Swaps in an antibody against a Bacteroidota DUF86 protein

A lysine on a helix of the target, a DUF86 domain-containing protein from Bacteroidota, stands out at this site: the starting antibody Fv surrounds it with hydrogen bonds and a salt bridge. All structures and effects on binding described here are predictions, and they may be mistaken.

Target sequence: MPPKEVLKYILDIESLIKELENVISLHAGDYTKFSSNFMAVRTVERDLEIIGEAVRKLKEIDPHLKISGYKQIIGLRNMIVHAYDSIDPTTLWRILLKDIPVLKEEIKEIKK

Starting design: VH: EVKLVESGGGLVKLGGSLKLSCAASGFTFSSYIMSWVRQTPEKRLELVAAITSYGNATYYPDTVKGLFTISRDNAKNTLYLQMSRLKSEDTALYYCTRAIRGWLSGDALEYWGQGTSVTVSS VL: DIVLTQSTSSLSASLGDRVTITCRASQDISNYLSWYQQRPDGTVKLLIYYADDLASGVPSRFSGSGSGTDYSLTITNLEQEDIATYFCQQDKGPLRYTFGGGTKLEIK

Here is the predicted structure of the unmutated complex.
Amino acid sequence: MPPKEVLKYILDIESLIKELENVISLHAGDYTKFSSNFMAVRTVERDLEIIGEAVRKLKEIDPHLKISGYKQIIGLRNMIVHAYDSIDPTTLWRILLKDIPVLKEEIKEIKK
Amino acid sequence: EVKLVESGGGLVKLGGSLKLSCAASGFTFSSYIMSWVRQTPEKRLELVAAITSYGNATYYPDTVKGLFTISRDNAKNTLYLQMSRLKSEDTALYYCTRAIRGWLSGDALEYWGQGTSVTVSS
Amino acid sequence: DIVLTQSTSSLSASLGDRVTITCRASQDISNYLSWYQQRPDGTVKLLIYYADDLASGVPSRFSGSGSGTDYSLTITNLEQEDIATYFCQQDKGPLRYTFGGGTKLEIK
């Protein structure tokens, strides 16, 4: 069992991952439906920003936690915060399909 | 050691059906995007189907959409391709492939099996 | 669909040579381009991903370059084991891969 402070961020990340999985299913796994729905794109941007901030906080608390893409996740959060335009929806969609499942598994291991 | 072993190929009649399997080992199967790629007798490589880690999104080119179904059983570490209404142009060597993992690295196909042969005859 | 064109279908070169194989995309693919080696026995290996990143275990005499729509694979100091067909592949859209027609390399 991780410390309560770590567990809070872990549970926040899990909740956001569930929301991101719901975005995929609500659009039937179809990129064109996703990319044409600006509210879904904005939701994903916001969720990834919050995940990146949570990962940054986890790194501050325990730098040895195994999150294989933590630099890239934090970097993505910084890009989202500083962008005046939307992030390319193709990039967001790839992250949802490819990288979020990896993060989900790593978060499960930390929670144990 | 990463291993991808395809099976279920063979000779099948026009209009028939066939189910291919790919047994995966040596890695966390549920963490990877998987796909089927075929090589025609003319040696062209073509994507047949792709599936996300948890099966929540799939892709099929128009040539096989509605005819082939990709699926996975993460508990059994197995990828499947159900093929229906087979045509002569479906004759090919069918490869199981695993995409590279890494944030923002793209989806290059890092590992390929040896393939299983499908021959569609009249 | 994004069409990849390898304008040279067959190439002959001598041991020790430098060869360059090209791949042109029908639209910008933003460096989402990989190169594969298929040996005569049918074995397929990833050589290069993301236009210029060398895959694990691949000799440094292989290199990739390019951007936008124009990409290249360069092989230096050709060896006998480099007899193969080389394919480019794009993955600009996730799950939506397409391949070039291949370039067969023979050594004379």

H: and L: mark the antibody's heavy and light chains, each numbered sequentially, and residues without a prefix belong to the target. The lysine is K98, held by CDR-H3. Nearby, R94 meets H:D107 and the light chain, while CDR-H2 lies over L97 and P101. Each round is built on, and compared with, the best design so far, called the parent.

Round 1 makes the swap H:S31T in CDR-H1, where the serine only grazes V102 and E105. The design is far more likely to bind, by the model, and becomes the parent. Threonine rests against E105. Its extra methyl group may fill space beside the helix while the hydroxyl is kept, though so small a change in contact hardly explains so large a gain.

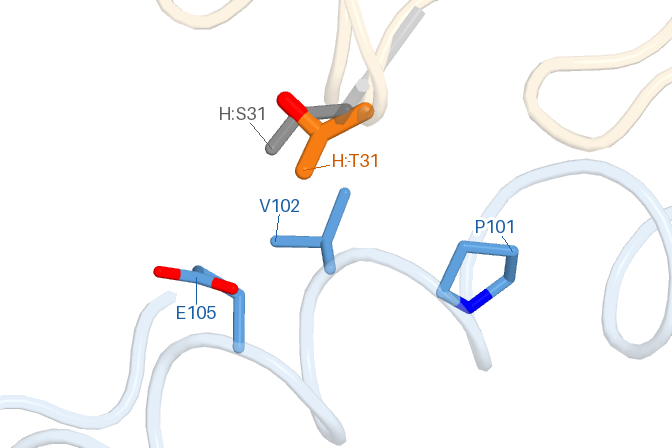
H:S31T near P101, V102 and E105, with the old side chain in gray, the new one in orange and target residues in blue. Only one of the repeated predictions is pictured each time, with dashes for its possible hydrogen bonds; the description keeps to bonds found in a majority of the models.

Round 2 combines H:T52S and H:S53P in CDR-H2. The threonine lies against L97, and the serine brushes L97 and P101. The modelled interaction gets stronger, and both swaps are carried forward. H:S52 keeps the L97 contact, while H:P53 settles onto both L97 and P101. A nonpolar ring plausibly suits this hydrophobic patch and may stiffen the loop, but neither swap can be credited alone.

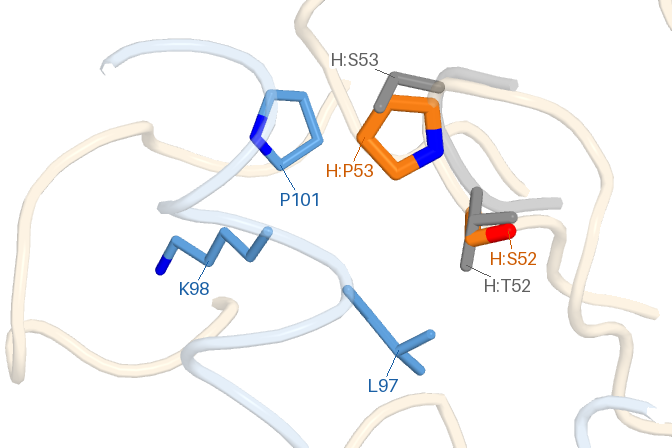
H:T52S and H:S53P beside L97, K98 and P101.

In round 3, L:G93I replaces a CDR-L3 glycine that scarcely reaches R94. The swap is computed to be favorable and joins the parent. Isoleucine lies against Y31, and L:R96 gains a salt bridge with D30. H:Y54 also picks up K104 and L:P94 picks up W93, while H:W103 loses L103. The likely benefit is a hydrophobic side chain covering an aromatic ring that glycine could not reach, perhaps helped by a less flexible loop.

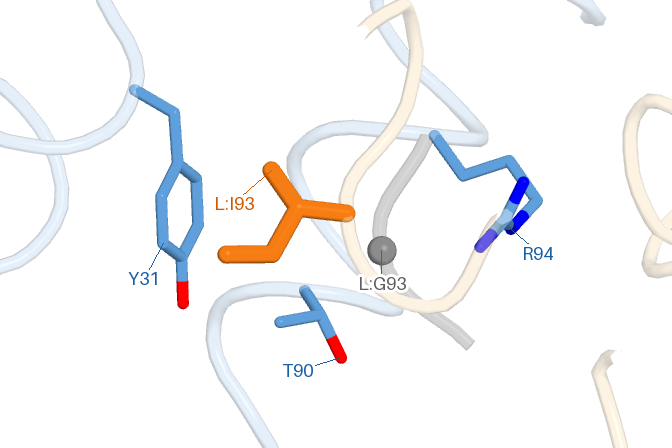
L:G93I with Y31, T90 and R94.

Round 4 pairs H:R101L with L:A55Q. The CDR-H3 arginine leans on V102, and the CDR-L2 alanine has no lasting contact with the target. The modelled interaction is about unchanged, so the parent stays. Leucine meets V102 too, and the glutamine remains out of contact. The arginine probably contributes here through its carbon chain, which leucine can replace.

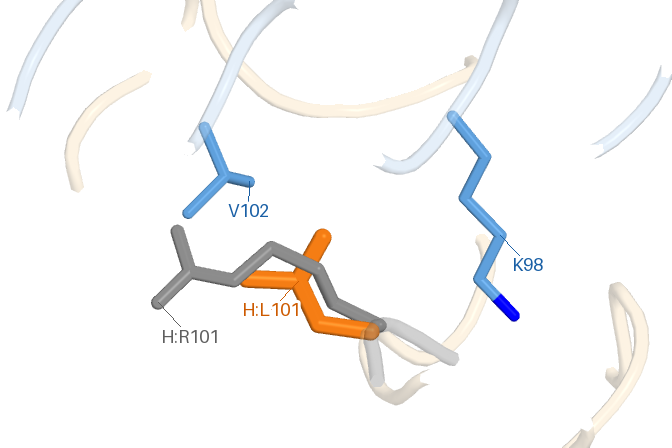
H:R101L next to K98 and V102.

Round 5 returns to CDR-H2 with H:P53F and H:Y54S. The proline covers L97 and P101. The tyrosine lies along P101 and K104, with hydrogen bonds to E105 and the P101 backbone. By the model, this design is less likely to bind, and it is dropped. Phenylalanine touches K98 and P101 but leaves L97, serine holds no steady contact, and L:R96 gains one with Y31. Losing the tyrosine's ring and long reach is a plausible cause, although the bulkier residue at H:53 may share the blame.

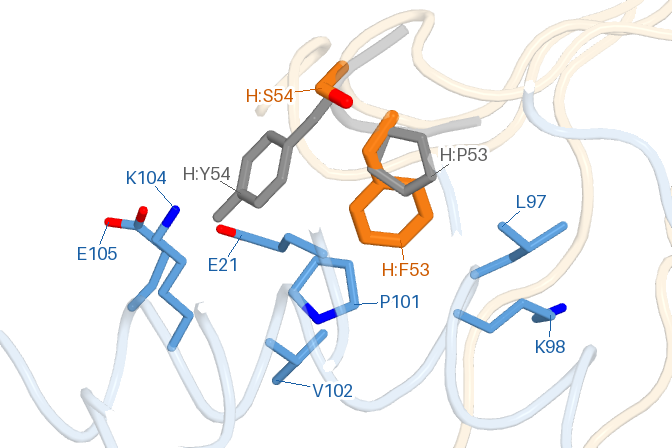
H:P53F and H:Y54S among target residues including L97, K98, P101, K104 and E105.

Round 6 tries L:D53N at a CDR-L2 aspartate with no regular partner on the target. The swap is computed to be neutral and is not kept. Asparagine finds no partner either, so the charge probably sits too far from the interface to matter.

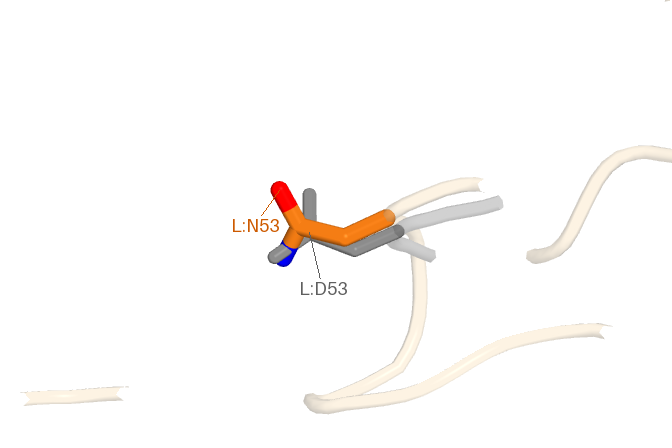
L:D53N, with no target residue near enough to be drawn.

Round 7 makes the same chemical change in CDR-L3, L:D91N. This aspartate forms both a salt bridge and a backbone hydrogen bond with R94. The modelled interaction gets weaker, and the aspartate stays. Asparagine keeps the backbone bond but loses the salt bridge. Since the two side chains have nearly the same shape, the cost probably comes from removing negative charge near the arginine.

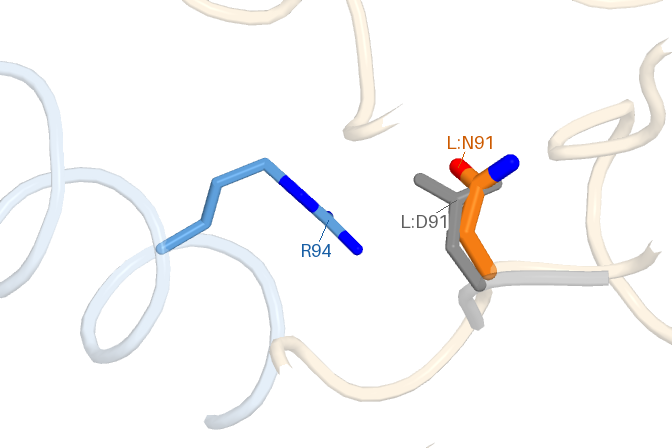
L:D91N facing R94.

In round 8, L:L95M alters the CDR-L3 leucine that sits against L97. The design is about as likely to bind as the parent, by the model, and does not replace it. Methionine makes the same contact, suggesting that another nonpolar chain of similar size can serve here.

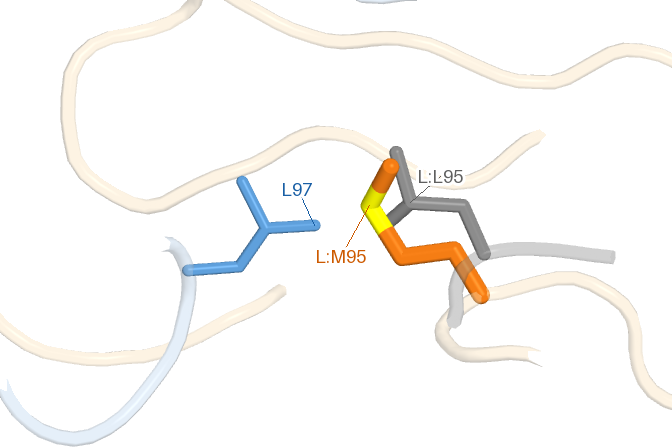
L:L95M beside L97.

Round 9 brings together H:R101L and L:D53N, replacing the arginine on V102 and the aspartate that lies clear of the target. The pair is computed to make little difference, and the parent stands. Leucine again covers V102 and asparagine again has no steady contact, which supports the reading that neither original charge is needed.

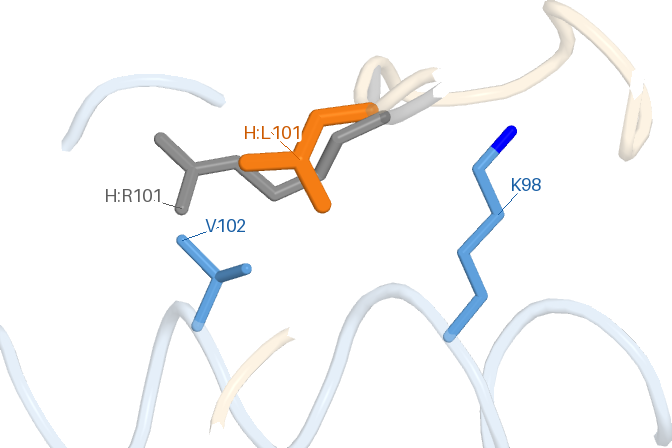
H:R101L with K98 and V102.

Round 10 introduces L:Y32E and L:L95F. The CDR-L1 tyrosine lies against R94, and the leucine against L97. Together the swaps are computed to be unfavorable, and both are discarded. Glutamate forms a salt bridge with R94 and phenylalanine still meets L97, but L:D91 loses its own bridge to R94 and H:I100 loses a backbone hydrogen bond to K98. The new acid may simply compete with the old one while giving up the tyrosine's packing. The rigid ring at L:95 could also fit poorly, and the two effects cannot be separated.

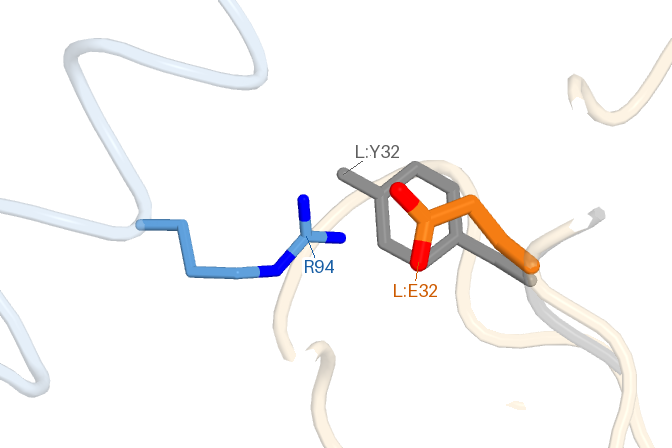
L:Y32E next to R94.

Round 11 joins H:G102N with L:L95T. The CDR-H3 glycine skims K98 and D99, and the leucine rests on L97. The design is less likely to bind, by the model, and is set aside. Asparagine makes a backbone hydrogen bond with K98, while the shorter threonine hardly reaches L97. Thinner hydrophobic contact may outweigh the added bond, or the loop may need glycine's freedom to bend.

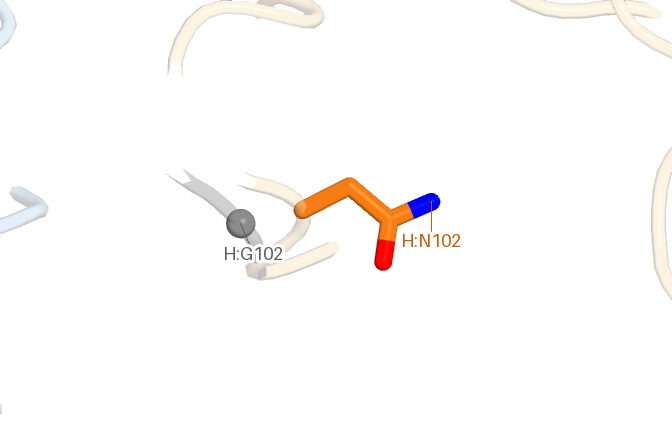
H:G102N, with no target residue close enough to appear.

Round 12 tests L:P94K, at the CDR-L3 proline that nestles against W93 and R94. The modelled interaction gets much weaker, and the proline is retained. The design has no reliably predicted pose, so its contacts cannot be read. In general terms, lysine would remove a ring that constrains the loop and put a positive charge beside R94.

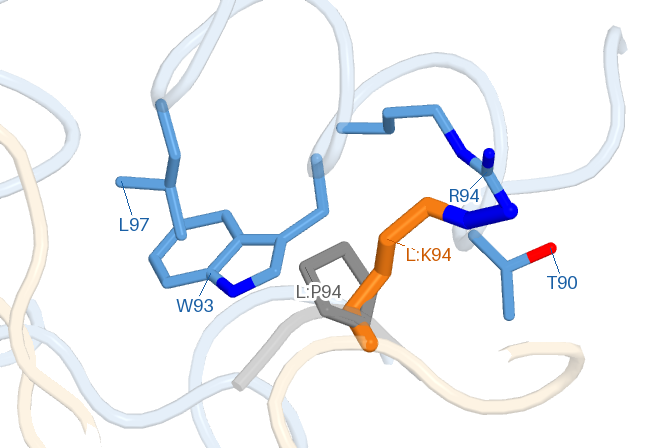
L:P94K near T90, W93, R94 and L97.

In round 13, L:D91E lengthens the acid that holds R94 by a salt bridge and a backbone hydrogen bond. The modelled interaction stays about level, and the parent is unchanged. Glutamate keeps the backbone bond but not the bridge. L:Y32 gains a hydrogen bond to R94 and L:R96 a contact with Y31, while H:I100 loses its backbone bond to K98. Both glutamate and asparagine give up the bridge, yet only asparagine carries a predicted cost. A negative charge near R94 may therefore matter more than the exact pairing, though the new contacts could also compensate.

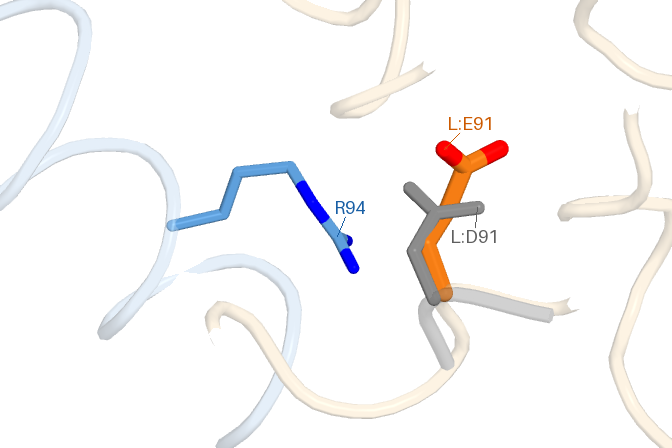
L:D91E facing R94.

Round 14 applies H:S52R and L:L95H, at two residues that both touch L97. The combination is computed to be strongly unfavorable and is not carried forward. Arginine lies against L97 and hydrogen bonds to its backbone, but histidine makes only glancing contact. H:P53 moves from P101 toward K98. H:Y54 loses K104 and its hydrogen bond to E105, resting against V102 and E105 instead. The long arginine may push CDR-H2 out of place while histidine leaves L97 poorly covered, but their separate shares are unknown.

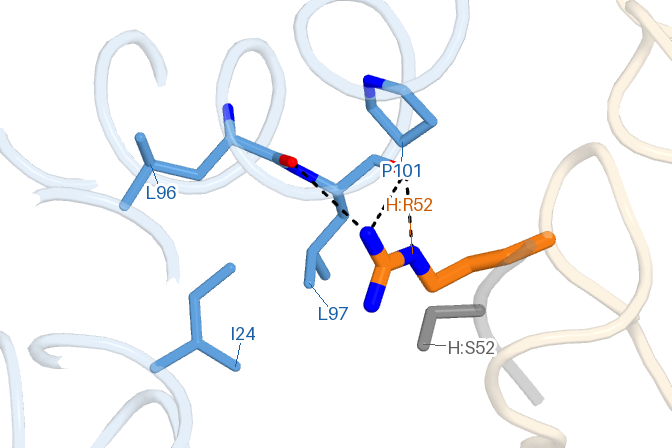
H:S52R with I24, L96, L97 and P101.

Round 15 combines H:W103H and L:R96S. The CDR-H3 tryptophan spans G69, Q72, I73, I95 and D99, and the CDR-L3 arginine has a salt bridge with D30 and a hydrogen bond to T32. By the model, the design is about as likely to bind as before, so the parent remains. Histidine gives up G69 and I73, keeps the other neighbors, touches R94 and adds hydrogen bonds with D99. Serine has no lasting contact. The new polar bonds may offset the losses, or the lost contacts may contribute less than they appear to.

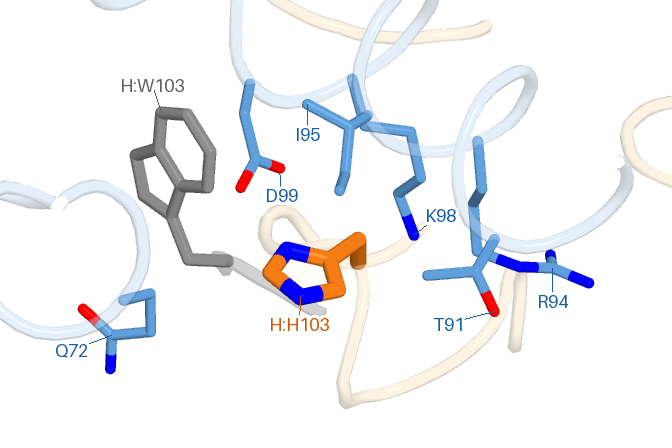
H:W103H among Q72, R94, I95, K98 and D99, with the old binder laid onto the new pose.

Round 16 makes L:P94Q, again replacing the proline against W93 and R94. The modelled interaction gets weaker, and the swap is dropped. Glutamine hydrogen bonds to R94 and touches R94 and L97, but no longer meets W93. Since both lysine and glutamine fare worse, proline's compact fit and constrained backbone probably matter, and lysine's charge may explain its larger penalty.

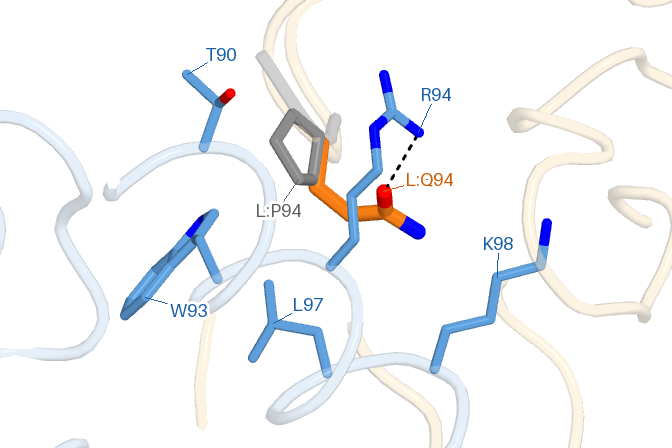
L:P94Q with T90, W93, R94, L97 and K98.

The best design overall is the one from round 3, carrying H:S31T, H:T52S, H:S53P and L:G93I. By the model, it is far more likely to bind than the start, and its interface is confidently predicted.

Final design: VH: EVKLVESGGGLVKLGGSLKLSCAASGFTFSTYIMSWVRQTPEKRLELVAAISPYGNATYYPDTVKGLFTISRDNAKNTLYLQMSRLKSEDTALYYCTRAIRGWLSGDALEYWGQGTSVTVSS VL: DIVLTQSTSSLSASLGDRVTITCRASQDISNYLSWYQQRPDGTVKLLIYYADDLASGVPSRFSGSGSGTDYSLTITNLEQEDIATYFCQQDKIPLRYTFGGGTKLEIK

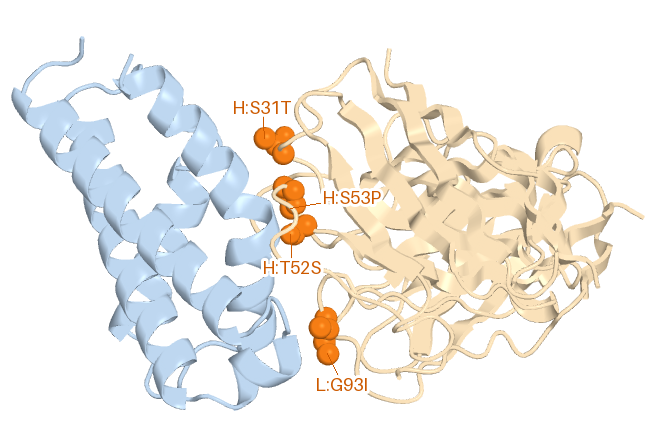
The whole final complex, with the target in pale blue, the binder in pale orange and the side chains that differ from the start as orange spheres.

The predictions favor a binder that holds R94 and K98 with polar contacts and covers the nonpolar surface around them. In the best design, K98 is held by H:I100, H:S105, H:G106 and H:D107, none of which was varied. R94 pairs with H:D107 and appears to want an acid at L:91, with tyrosine at L:32 alongside. Proline is preferred at L:94 against W93, isoleucine at L:93 against Y31, and threonine at H:31 near E105. Around L97 and P101, the favored arrangement is serine and proline at H:52 and H:53, leucine or methionine at L:95, and tyrosine at H:54 reaching to K104 and E105. H:101, L:53 and L:55 tolerate the swaps tried, as do H:103 and L:96 when changed together.

The predictions argue against replacing L:P94 or neutralizing L:D91. With less certainty, since these swaps came in pairs, they also discourage bulk at H:52 and H:53, shrinking H:Y54, replacing H:G102, an extra acid at L:32, and polar or aromatic side chains at L:95. A new hydrogen bond or salt bridge is not in itself a predicted gain on this target, especially when existing packing is lost along the way.